Designing an antibody Fv against a bacterial restriction endonuclease

The target is a restriction endonuclease, a DNA-cutting enzyme, from a bacterium of the Terrabacteria group. Its site consists mostly of helices and loops, mixing charged, polar and aromatic side chains.

Target sequence: MSGEEFEEFIAKIFCKMGYIANVTQYSHDFGVDIIAEKDGRKIGIQAKCYANPVSNSAIQEIVAGIKYYDCQKGLVITNNIFTKAAIELAQANSIQLWDRKKLEEKISETFS

Starting Fv: VH: QVQLVQSGAEVKKPGASVKVSCKASGYTFTDESINWVRQAPGQGLEWMGLILPINGKTNYAQKLQGRVTMTTDTSTSTAYMELRSLRSDDTAVYYCARDDRYGFFLYWGQGTLVTVSS VL: DIQMTQSPSSLSASVGDRVTITCKASQNIDDKLGWYQQKPGKAPKRLIYSASSLDSGVPSRFSGSGSGTEFTLTISNLQPEDFATYYCQQRLIPPWTFGQGTKLEIK

The two are predicted to dock like this:
């Protein structure tokens, strides 16, 4: 699954959960691939389809990026796992993480 | 074609302010950030800050915080950079720049020389 | 802030030479590194984006490599028009910091 296919798939999950979710079209410099909105609240989402664990650099990107899109929450989603450094940095910055197991749970809940 | 056309050279005294304009054309102005970069004579490139025209959000280089204001006028597709309380070490060429879809500055204005001298 | 350190700060070379300029980031920036060429009196010109991707119209004698914290720009078969100042820039997170520059002079 390509990175673009993964982003579209994640956007569909959030739409099924009742969000208005759109893949961002414009900028590689802000680390937010999808903006999901529900009840006036925005979630900035970074979607990583990687062969390797997601590092803390992804967390740094989204922490910076959610400021530019007026997002109340940041979320990094992967089909893999996160490094210990990524988990620690996400906790320090209140960034929510979905690893493969969490993603599979959400797919099961959404498309059952 | 994406074009960024800047206002002309300026000469200022210490303590004054300067406002440089950057008129964009060839794309939807609200789609991408506008960045400002300056270069003092004989020196390297210094990122000053950015503004997102879509929502007016800014990020300024820490050393310029409190002295710089970046704004846009979406009706004219123009970005502005104002630097206040000018000092002689603010003498530089000031550039506006915009990303392409790959995220780095492909498009640059022609530069605006600002000279601060007593 | 992410610091970008270029080396060397200047070098002299002859037409036909192969030169290498390095850029080190103070932290992992993945492939979020660009290279620019600047000639006197002109705005910088982007050569390379995403560490190794060549811009349209840039001669194939230019190449970029690296990821993480260490990056190189290599210019093979130097031409007279390649004598300029070269800058790297990181784009992981703001501020979008530049390296201090490398001046390439003709011998």
């Amino acid at each position: 699954m390509s990175g673009e296919e993964f982003e579209e798939f994640i956007a569909k999950i959030f739409c099924k959960m009742g969000y208005i979710a759109n893949v961002t079209q414009y900028s590689h410099d802000f680390g937010v691939d999808i903006i999901a909105e529900k009840d006036g609240r925005k979630i900035g989402i970074q979607a990583k389809c990687y062969a390797n664990p997601v590092s803390n650099s992804a967390i740094q990107e989204i922490v910076a990026g959610i400021k530019y899109y007026d997002c109340q929450k940041g979320l990094v989603i992967t089909n893999n796992i996160f490094t210990k450094a990524a988990i620690e940095l996400a906790q320090a910055n209140s960034i929510q993480l979905w690893d493969r197991k969490k993603l599979e749970e959400k797919i099961s809940e959404t498309f059952s | 074609q994406v074009q960024l056309v800047q206002s002309g050279a300026e000469v200022k005294k210490p303590g004054a302010s300067v406002k440089v304009s950057c008129k964009a054309s060839g794309y939807t102005f609200t789609d991408e950030s506008i960045n400002w970069v300056r270069q003092a004579p004989g020196q390297g490139l210094e990122w000053m800050g950015l503004i997102l025209p879509i929502n007016g959000k800014t990020n300024y280089a820490q050393k310029l915080q409190g002295r710089v204001t970046m704004t846009t006028d979406t009706s004219t597709s123009t970005a502005y950079m104002e630097l206040r309380s000018l000092r002689s070490d603010d003498t530089a060429v000031y550039y506006c720049a915009r990303d392409d879809r790959y995220g780095f500055f492909l498009y640059w204005g022609q530069g605006t020389l600002v000279t601060v001298s007593s | 802030d992410i610091q970008m350190t270029q080396s060397p700060s200047s070098l002299s070379a002859s037409v036909g030479d192969r030169v290498t300029i390095t850029c080190k980031a103070s932290q992992n920036i993945d492939d979020k590194l660009g290279w620019y060429q600047q000639k006197p009196g002109k705005a910088p010109k982007r050569l390379i984006y995403s560490a190794s991707s060549l811009d349209s119209g840039v001669p194939s004698r230019f190449s970029g490599s690296g990821s993480g914290t260490e990056f190189t720009l290599t210019i093979s078969n130097l031409q007279p028009e390649d004598f300029a100042t070269y800058y790297c820039q990181q784009r992981l997170i703001p501020p979008w910091t530049f390296g201090q520059g490398t001046k390439l002079e003709i011998k």

Binder residues are marked HC (heavy chain) or LC (light chain), and unmarked residues belong to the target. Numbering is sequential along each chain. Every verdict on binding, like every structure, comes from prediction rather than measurement. Each design is compared with the parent sequence, the best one so far.

What does HC D99R, in CDR-H3, do to the starting Fv?

Result: It outperforms the start in silico and becomes the parent sequence. The aspartate sits close to target D29, a like charge, whereas arginine packs against D29 and forms a salt bridge. Turning repulsion into attraction probably explains the gain, and a salt bridge also appears between LC R91 and target E61.

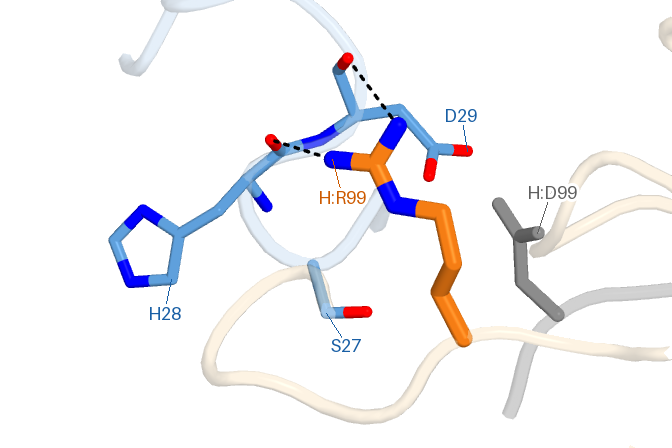
HC D99R, with the old side chain in gray, the new one in orange and target S27, H28 and D29 in blue. Each close-up shows one of several predicted models, with close polar atoms joined by dashes; the discussion ignores those that don't recur across predictions.

How does HC K57E in CDR-H2 fare alongside LC Q27S/R91H in CDR-L1 and CDR-L3?

Result: The predicted loss is large. In the parent sequence, HC K57 forms a salt bridge with target D70, LC R91 forms one with E61, and LC Q27 hydrogen-bonds to Q60. The variant cannot be placed reliably, so repulsion between the new glutamate and D70 is only one possible cause.

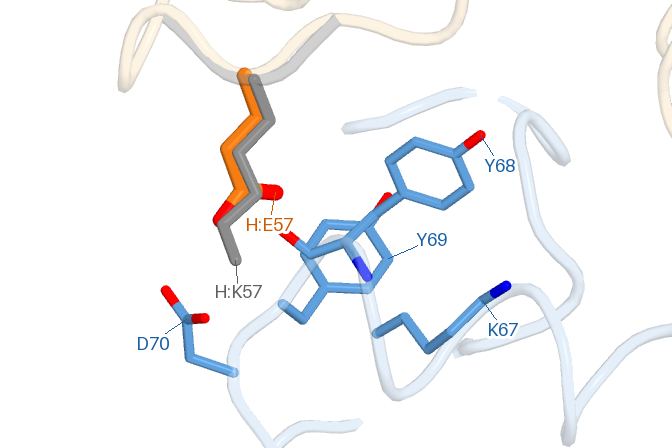
HC K57E overlaid on the parent pose, near target K67, Y68, Y69 and D70.

What follows from HC E32F in CDR-H1 with LC I93L in CDR-L3?

Result: The pair comes out ahead in the prediction and is carried forward. HC 32 trades hydrogen bonds to target S27 for aromatic packing against Q25, while LC 93 rests on Q60 as before. HC L52 also gains contact with Y69. Better packing may be responsible, but neither substitution is tested alone.

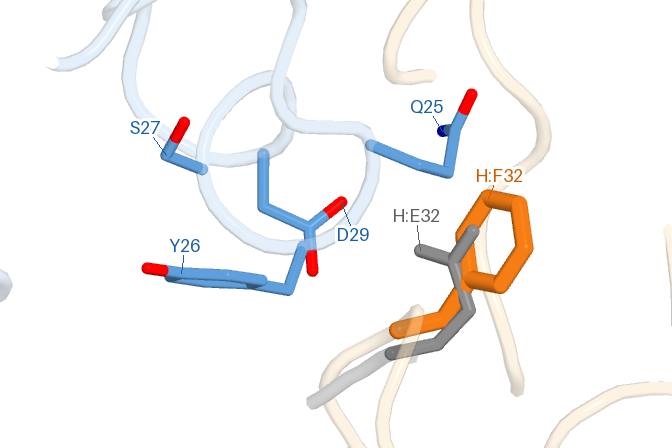
HC E32F beside target Q25, Y26, S27 and D29.

What is the effect of HC K57M by itself?

Result: By the model, this design is less likely to bind, and the lysine stays. Methionine preserves packing against target Y68 but loses the salt bridge to D70 and the hydrogen bond to the K67 backbone. The lysine's charged tip therefore seems to matter, and a new contact between HC R101 and E4 does not compensate.

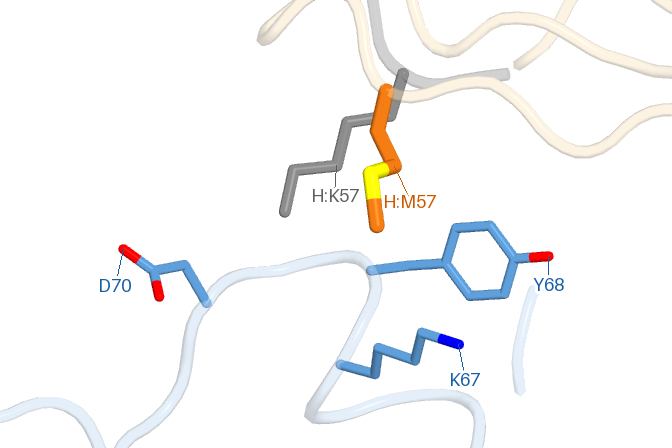
HC K57M with target K67, Y68 and D70.

How does the model respond to LC L92Y, in CDR-L3?

Result: It is computed to be strongly unfavorable. The leucine lies against target S57 and E61, and with tyrosine no dependable complex emerges. The larger, stiffer ring may not fit against this helix.

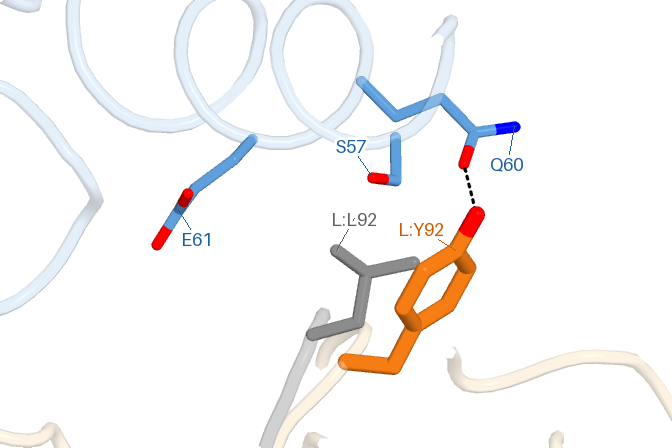
LC L92Y near target S57, Q60 and E61.

What happens with LC S52T/D55S/W96R, spanning CDR-L2 and CDR-L3?

Result: This is a predicted gain, and all three substitutions join the parent sequence. LC 96 exchanges tryptophan packing on target F30 for an arginine hydrogen bond to the D29 backbone. The CDR-L2 positions make no consistent target contact before or after.

The heavy chain adjusts too. HC L52 now meets D29, HC R101 meets E4, and HC R99 moves its hydrogen bond from the backbone of D29 to that of Q25. HC S33 loses a backbone hydrogen bond to D29, and HC N59 its packing on Y68. Arginine plausibly suits this acidic neighborhood, though its share of the gain is not isolated.

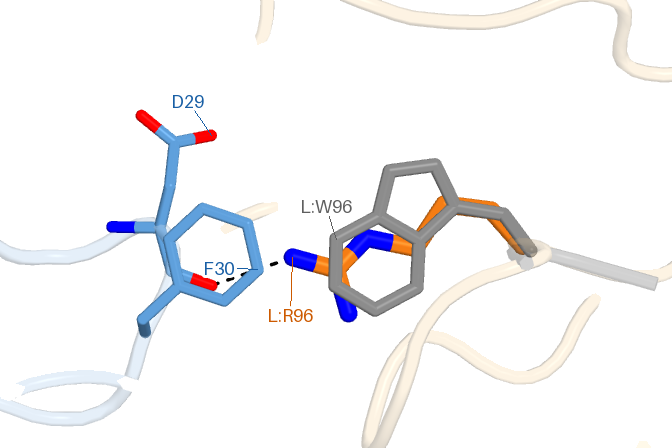
LC W96R beside target D29 and F30.

Where does HC I54P in CDR-H2, paired with LC N28S in CDR-L1, leave the design?

Result: It underperforms in silico and is set aside. Proline still contacts target Y26, as isoleucine does, but serine only grazes S57 where asparagine hydrogen-bonds to S55. HC N59 gains packing on F30, while HC D31 loses Q25, HC L52 loses D29 and HC N55 loses its bond to the Y68 backbone. Proline may reshape its loop, and serine may be too short for the original hydrogen bond.

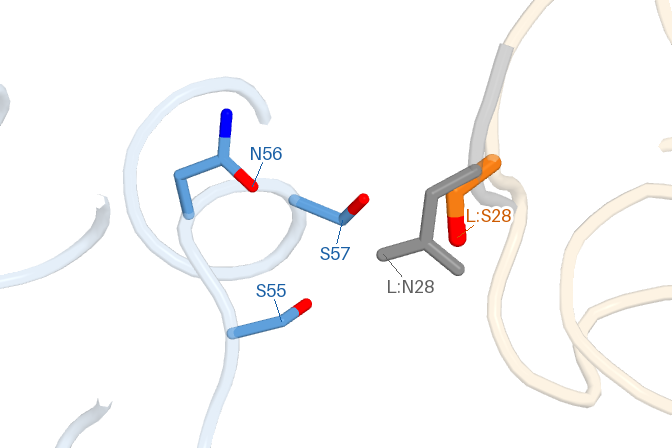
LC N28S with target S55, N56 and S57.

How does HC R99I compare with the parent sequence?

Result: It comes out behind in the prediction, so arginine remains. Isoleucine still touches target D29 but cannot supply the salt bridge or the hydrogen bond to the Q25 backbone. Even with LC R96 now forming a salt bridge to D29, packing alone appears to be an incomplete substitute.

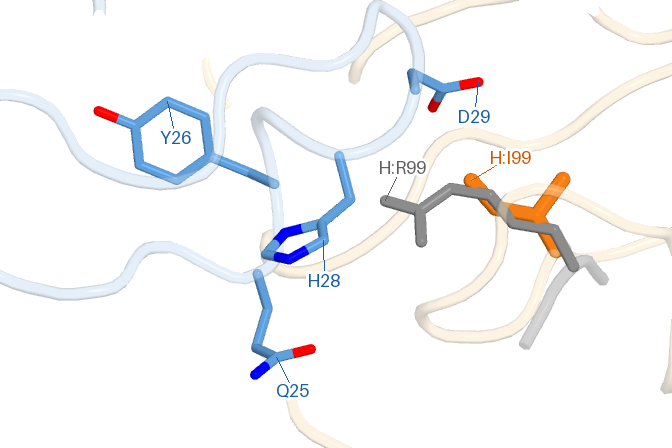
HC R99I near target Q25, Y26, H28 and D29.

What does HC N55W/T58D do in CDR-H2?

Result: The combination is computed to be unfavorable. Tryptophan lies against target Y26 and Y69, replacing the asparagine's hydrogen bond to the Y68 backbone. HC 58 bonds to Y68 through its own backbone with either side chain. HC L52 shifts from D29 and Y69 to Y26, HC D31 loses Q25, and HC N59 gains F30. The bulky ring may displace useful contacts, although the added acid could also contribute.

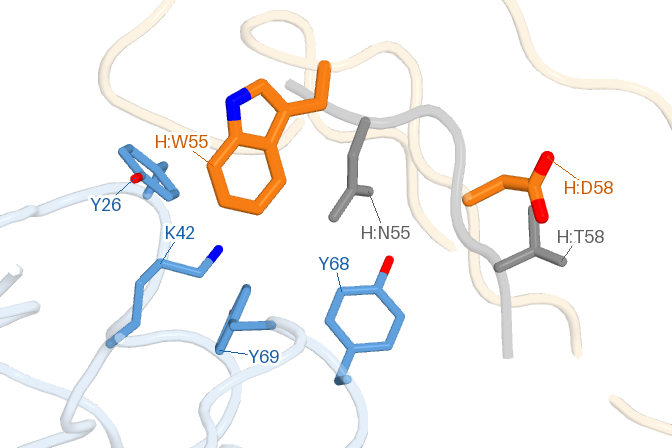
HC N55W/T58D with target Y26, K42, Y68 and Y69.

What comes of HC R99A together with LC L93I/R96W?

Result: The model finds it much less likely to bind. Alanine hardly reaches target D29 and gives up the arginine's salt bridge and hydrogen bond. LC 96 returns from the D29 backbone to packing on F30, and LC 93 stays against Q60. HC S33 and HC N59 recover earlier contacts, but HC L52 loses D29 and LC K32 loses Y50. Removing both arginines around D29 is a likely cause.

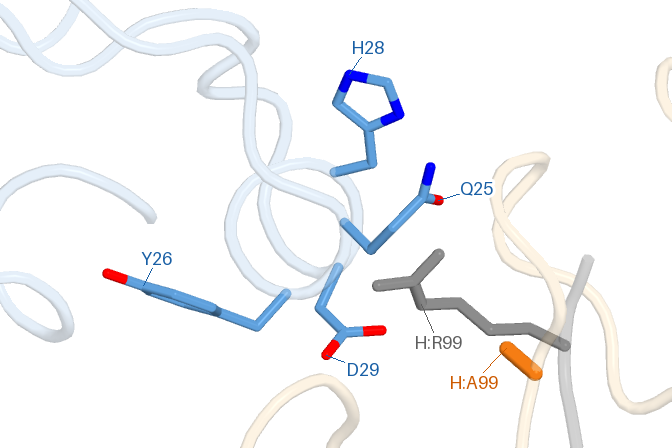
HC R99A beside target Q25, Y26, H28 and D29.

How do HC L52M in CDR-H2 and LC P94V in CDR-L3 fare together?

Result: They underperform by a wide margin in silico. Leucine packs against target D29, Y68 and Y69, whereas methionine settles on Y26 and F30, and the backbone hydrogen bond between HC D31 and Y26 disappears. Valine keeps the proline's contact with F30. Leucine's branched shape or proline's rigidity may matter, and this design cannot distinguish them.

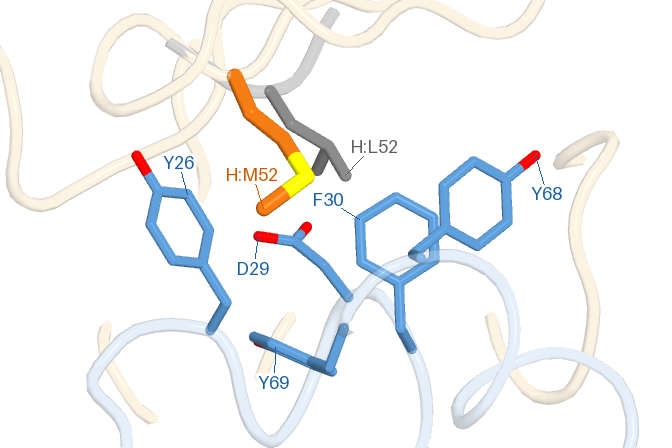
HC L52M among target Y26, D29, F30, Y68 and Y69.

What is predicted for HC L52Y/K57H with the CDR-L1 substitution LC K32D?

Result: The design falls far behind in the prediction, with no reliable bound arrangement. It replaces the leucine that packs on target D29, Y68 and Y69, along with the lysine that pairs with D70. LC K32 hydrogen-bonds to Y50 but lies near the positive K48, so aspartate might relieve repulsion. Any such benefit is hidden in this combination.

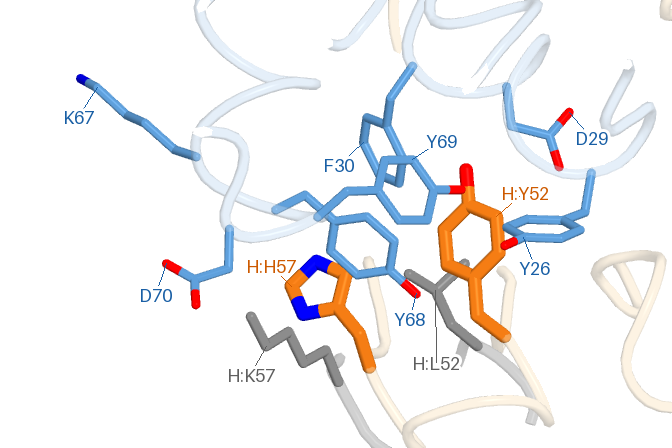
HC L52Y/K57H with target Y26, D29, F30 and K67 through D70.

What happens when HC D31G, in CDR-H1, accompanies LC L92G/L93M?

Result: A large predicted loss follows. In the parent sequence, HC D31 contacts target Q25 and the Y26 backbone, while the two leucines cover S57, Q60 and E61. Glycines remove packing surface and may loosen both loops, but the variant's position is too uncertain to confirm this.

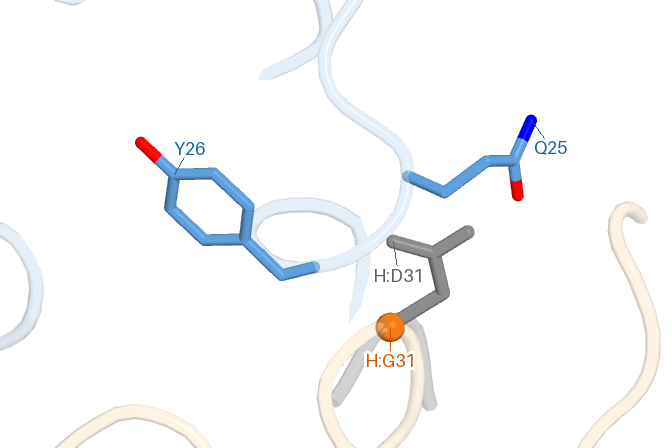
HC D31G overlaid on the parent pose, beside target Q25 and Y26.

How does HC R99D perform with LC L93W?

Result: It is computed to be highly unfavorable, and no trustworthy pose is found. Aspartate removes the salt bridge to target D29 and presumably restores repulsion, while tryptophan may crowd Q60, where leucine packs. The starting Fv does have a modelled interface with HC D99, so that charge may not be the whole explanation.

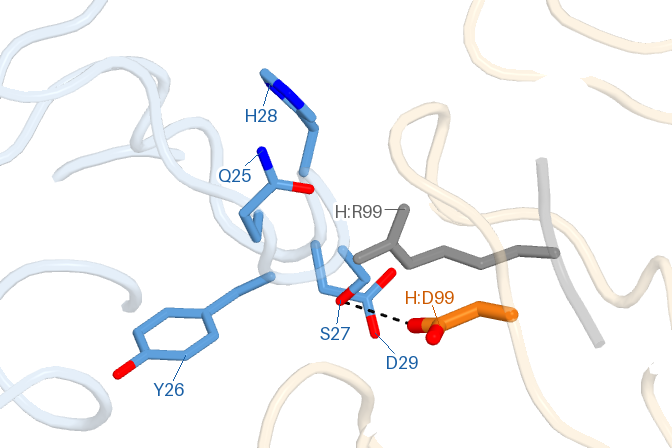
HC R99D near target Q25, Y26, S27, H28 and D29.

What is the effect of HC L50Q/N55F/K57V, all in CDR-H2?

Result: Binding is far less likely by the model, which cannot settle on a complex. The original residues pack on target F30, hydrogen-bond to the K67 and Y68 backbone, and pair with D70. The substitutions put a polar group at the hydrophobic contact and nonpolar groups at the polar ones, a probable mismatch.

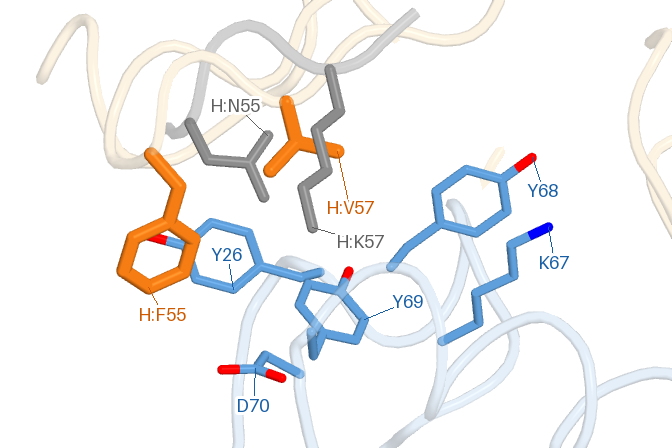
HC N55F/K57V with target Y26, K67, Y68, Y69 and D70.

The best design overall carries HC E32F/D99R and LC S52T/D55S/I93L/W96R. It far outperforms the start in silico, and its interface is predicted with moderate confidence.

Final Fv: VH: QVQLVQSGAEVKKPGASVKVSCKASGYTFTDFSINWVRQAPGQGLEWMGLILPINGKTNYAQKLQGRVTMTTDTSTSTAYMELRSLRSDDTAVYYCARRDRYGFFLYWGQGTLVTVSS VL: DIQMTQSPSSLSASVGDRVTITCKASQNIDDKLGWYQQKPGKAPKRLIYSATSLSSGVPSRFSGSGSGTEFTLTISNLQPEDFATYYCQQRLLPPRTFGQGTKLEIK

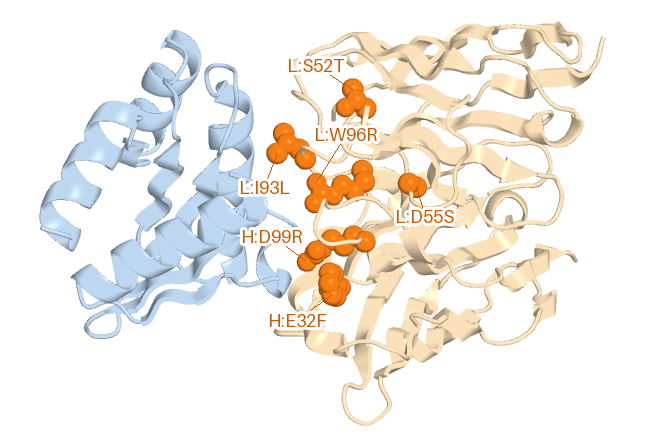
The whole final complex, with the target in pale blue, the binder in pale orange and side chains that differ from the start as orange spheres.

Against this target, the predictions favor positive side chains facing its acids. The clearest cases are arginine at HC 99 for D29 and lysine at HC 57 for D70, each supported by single substitutions. In the best model, HC R101 also pairs with E4 and E7, LC R91 pairs with E61, and LC R96 bonds to the D29 backbone.

Around these charges, the predictions favor leucines at HC 50 and HC 52 against F30, Y68 and Y69, and at LC 92 and LC 93 against S57, Q60 and E61. They also favor phenylalanine at HC 32 against Q25 and hydrogen-bonding asparagines at HC 55 and LC 28, although most of this evidence comes from combined substitutions. They disfavor an acid facing D29, nonpolar replacements for HC R99 or HC K57, and a ring as bulky as tyrosine at LC 92.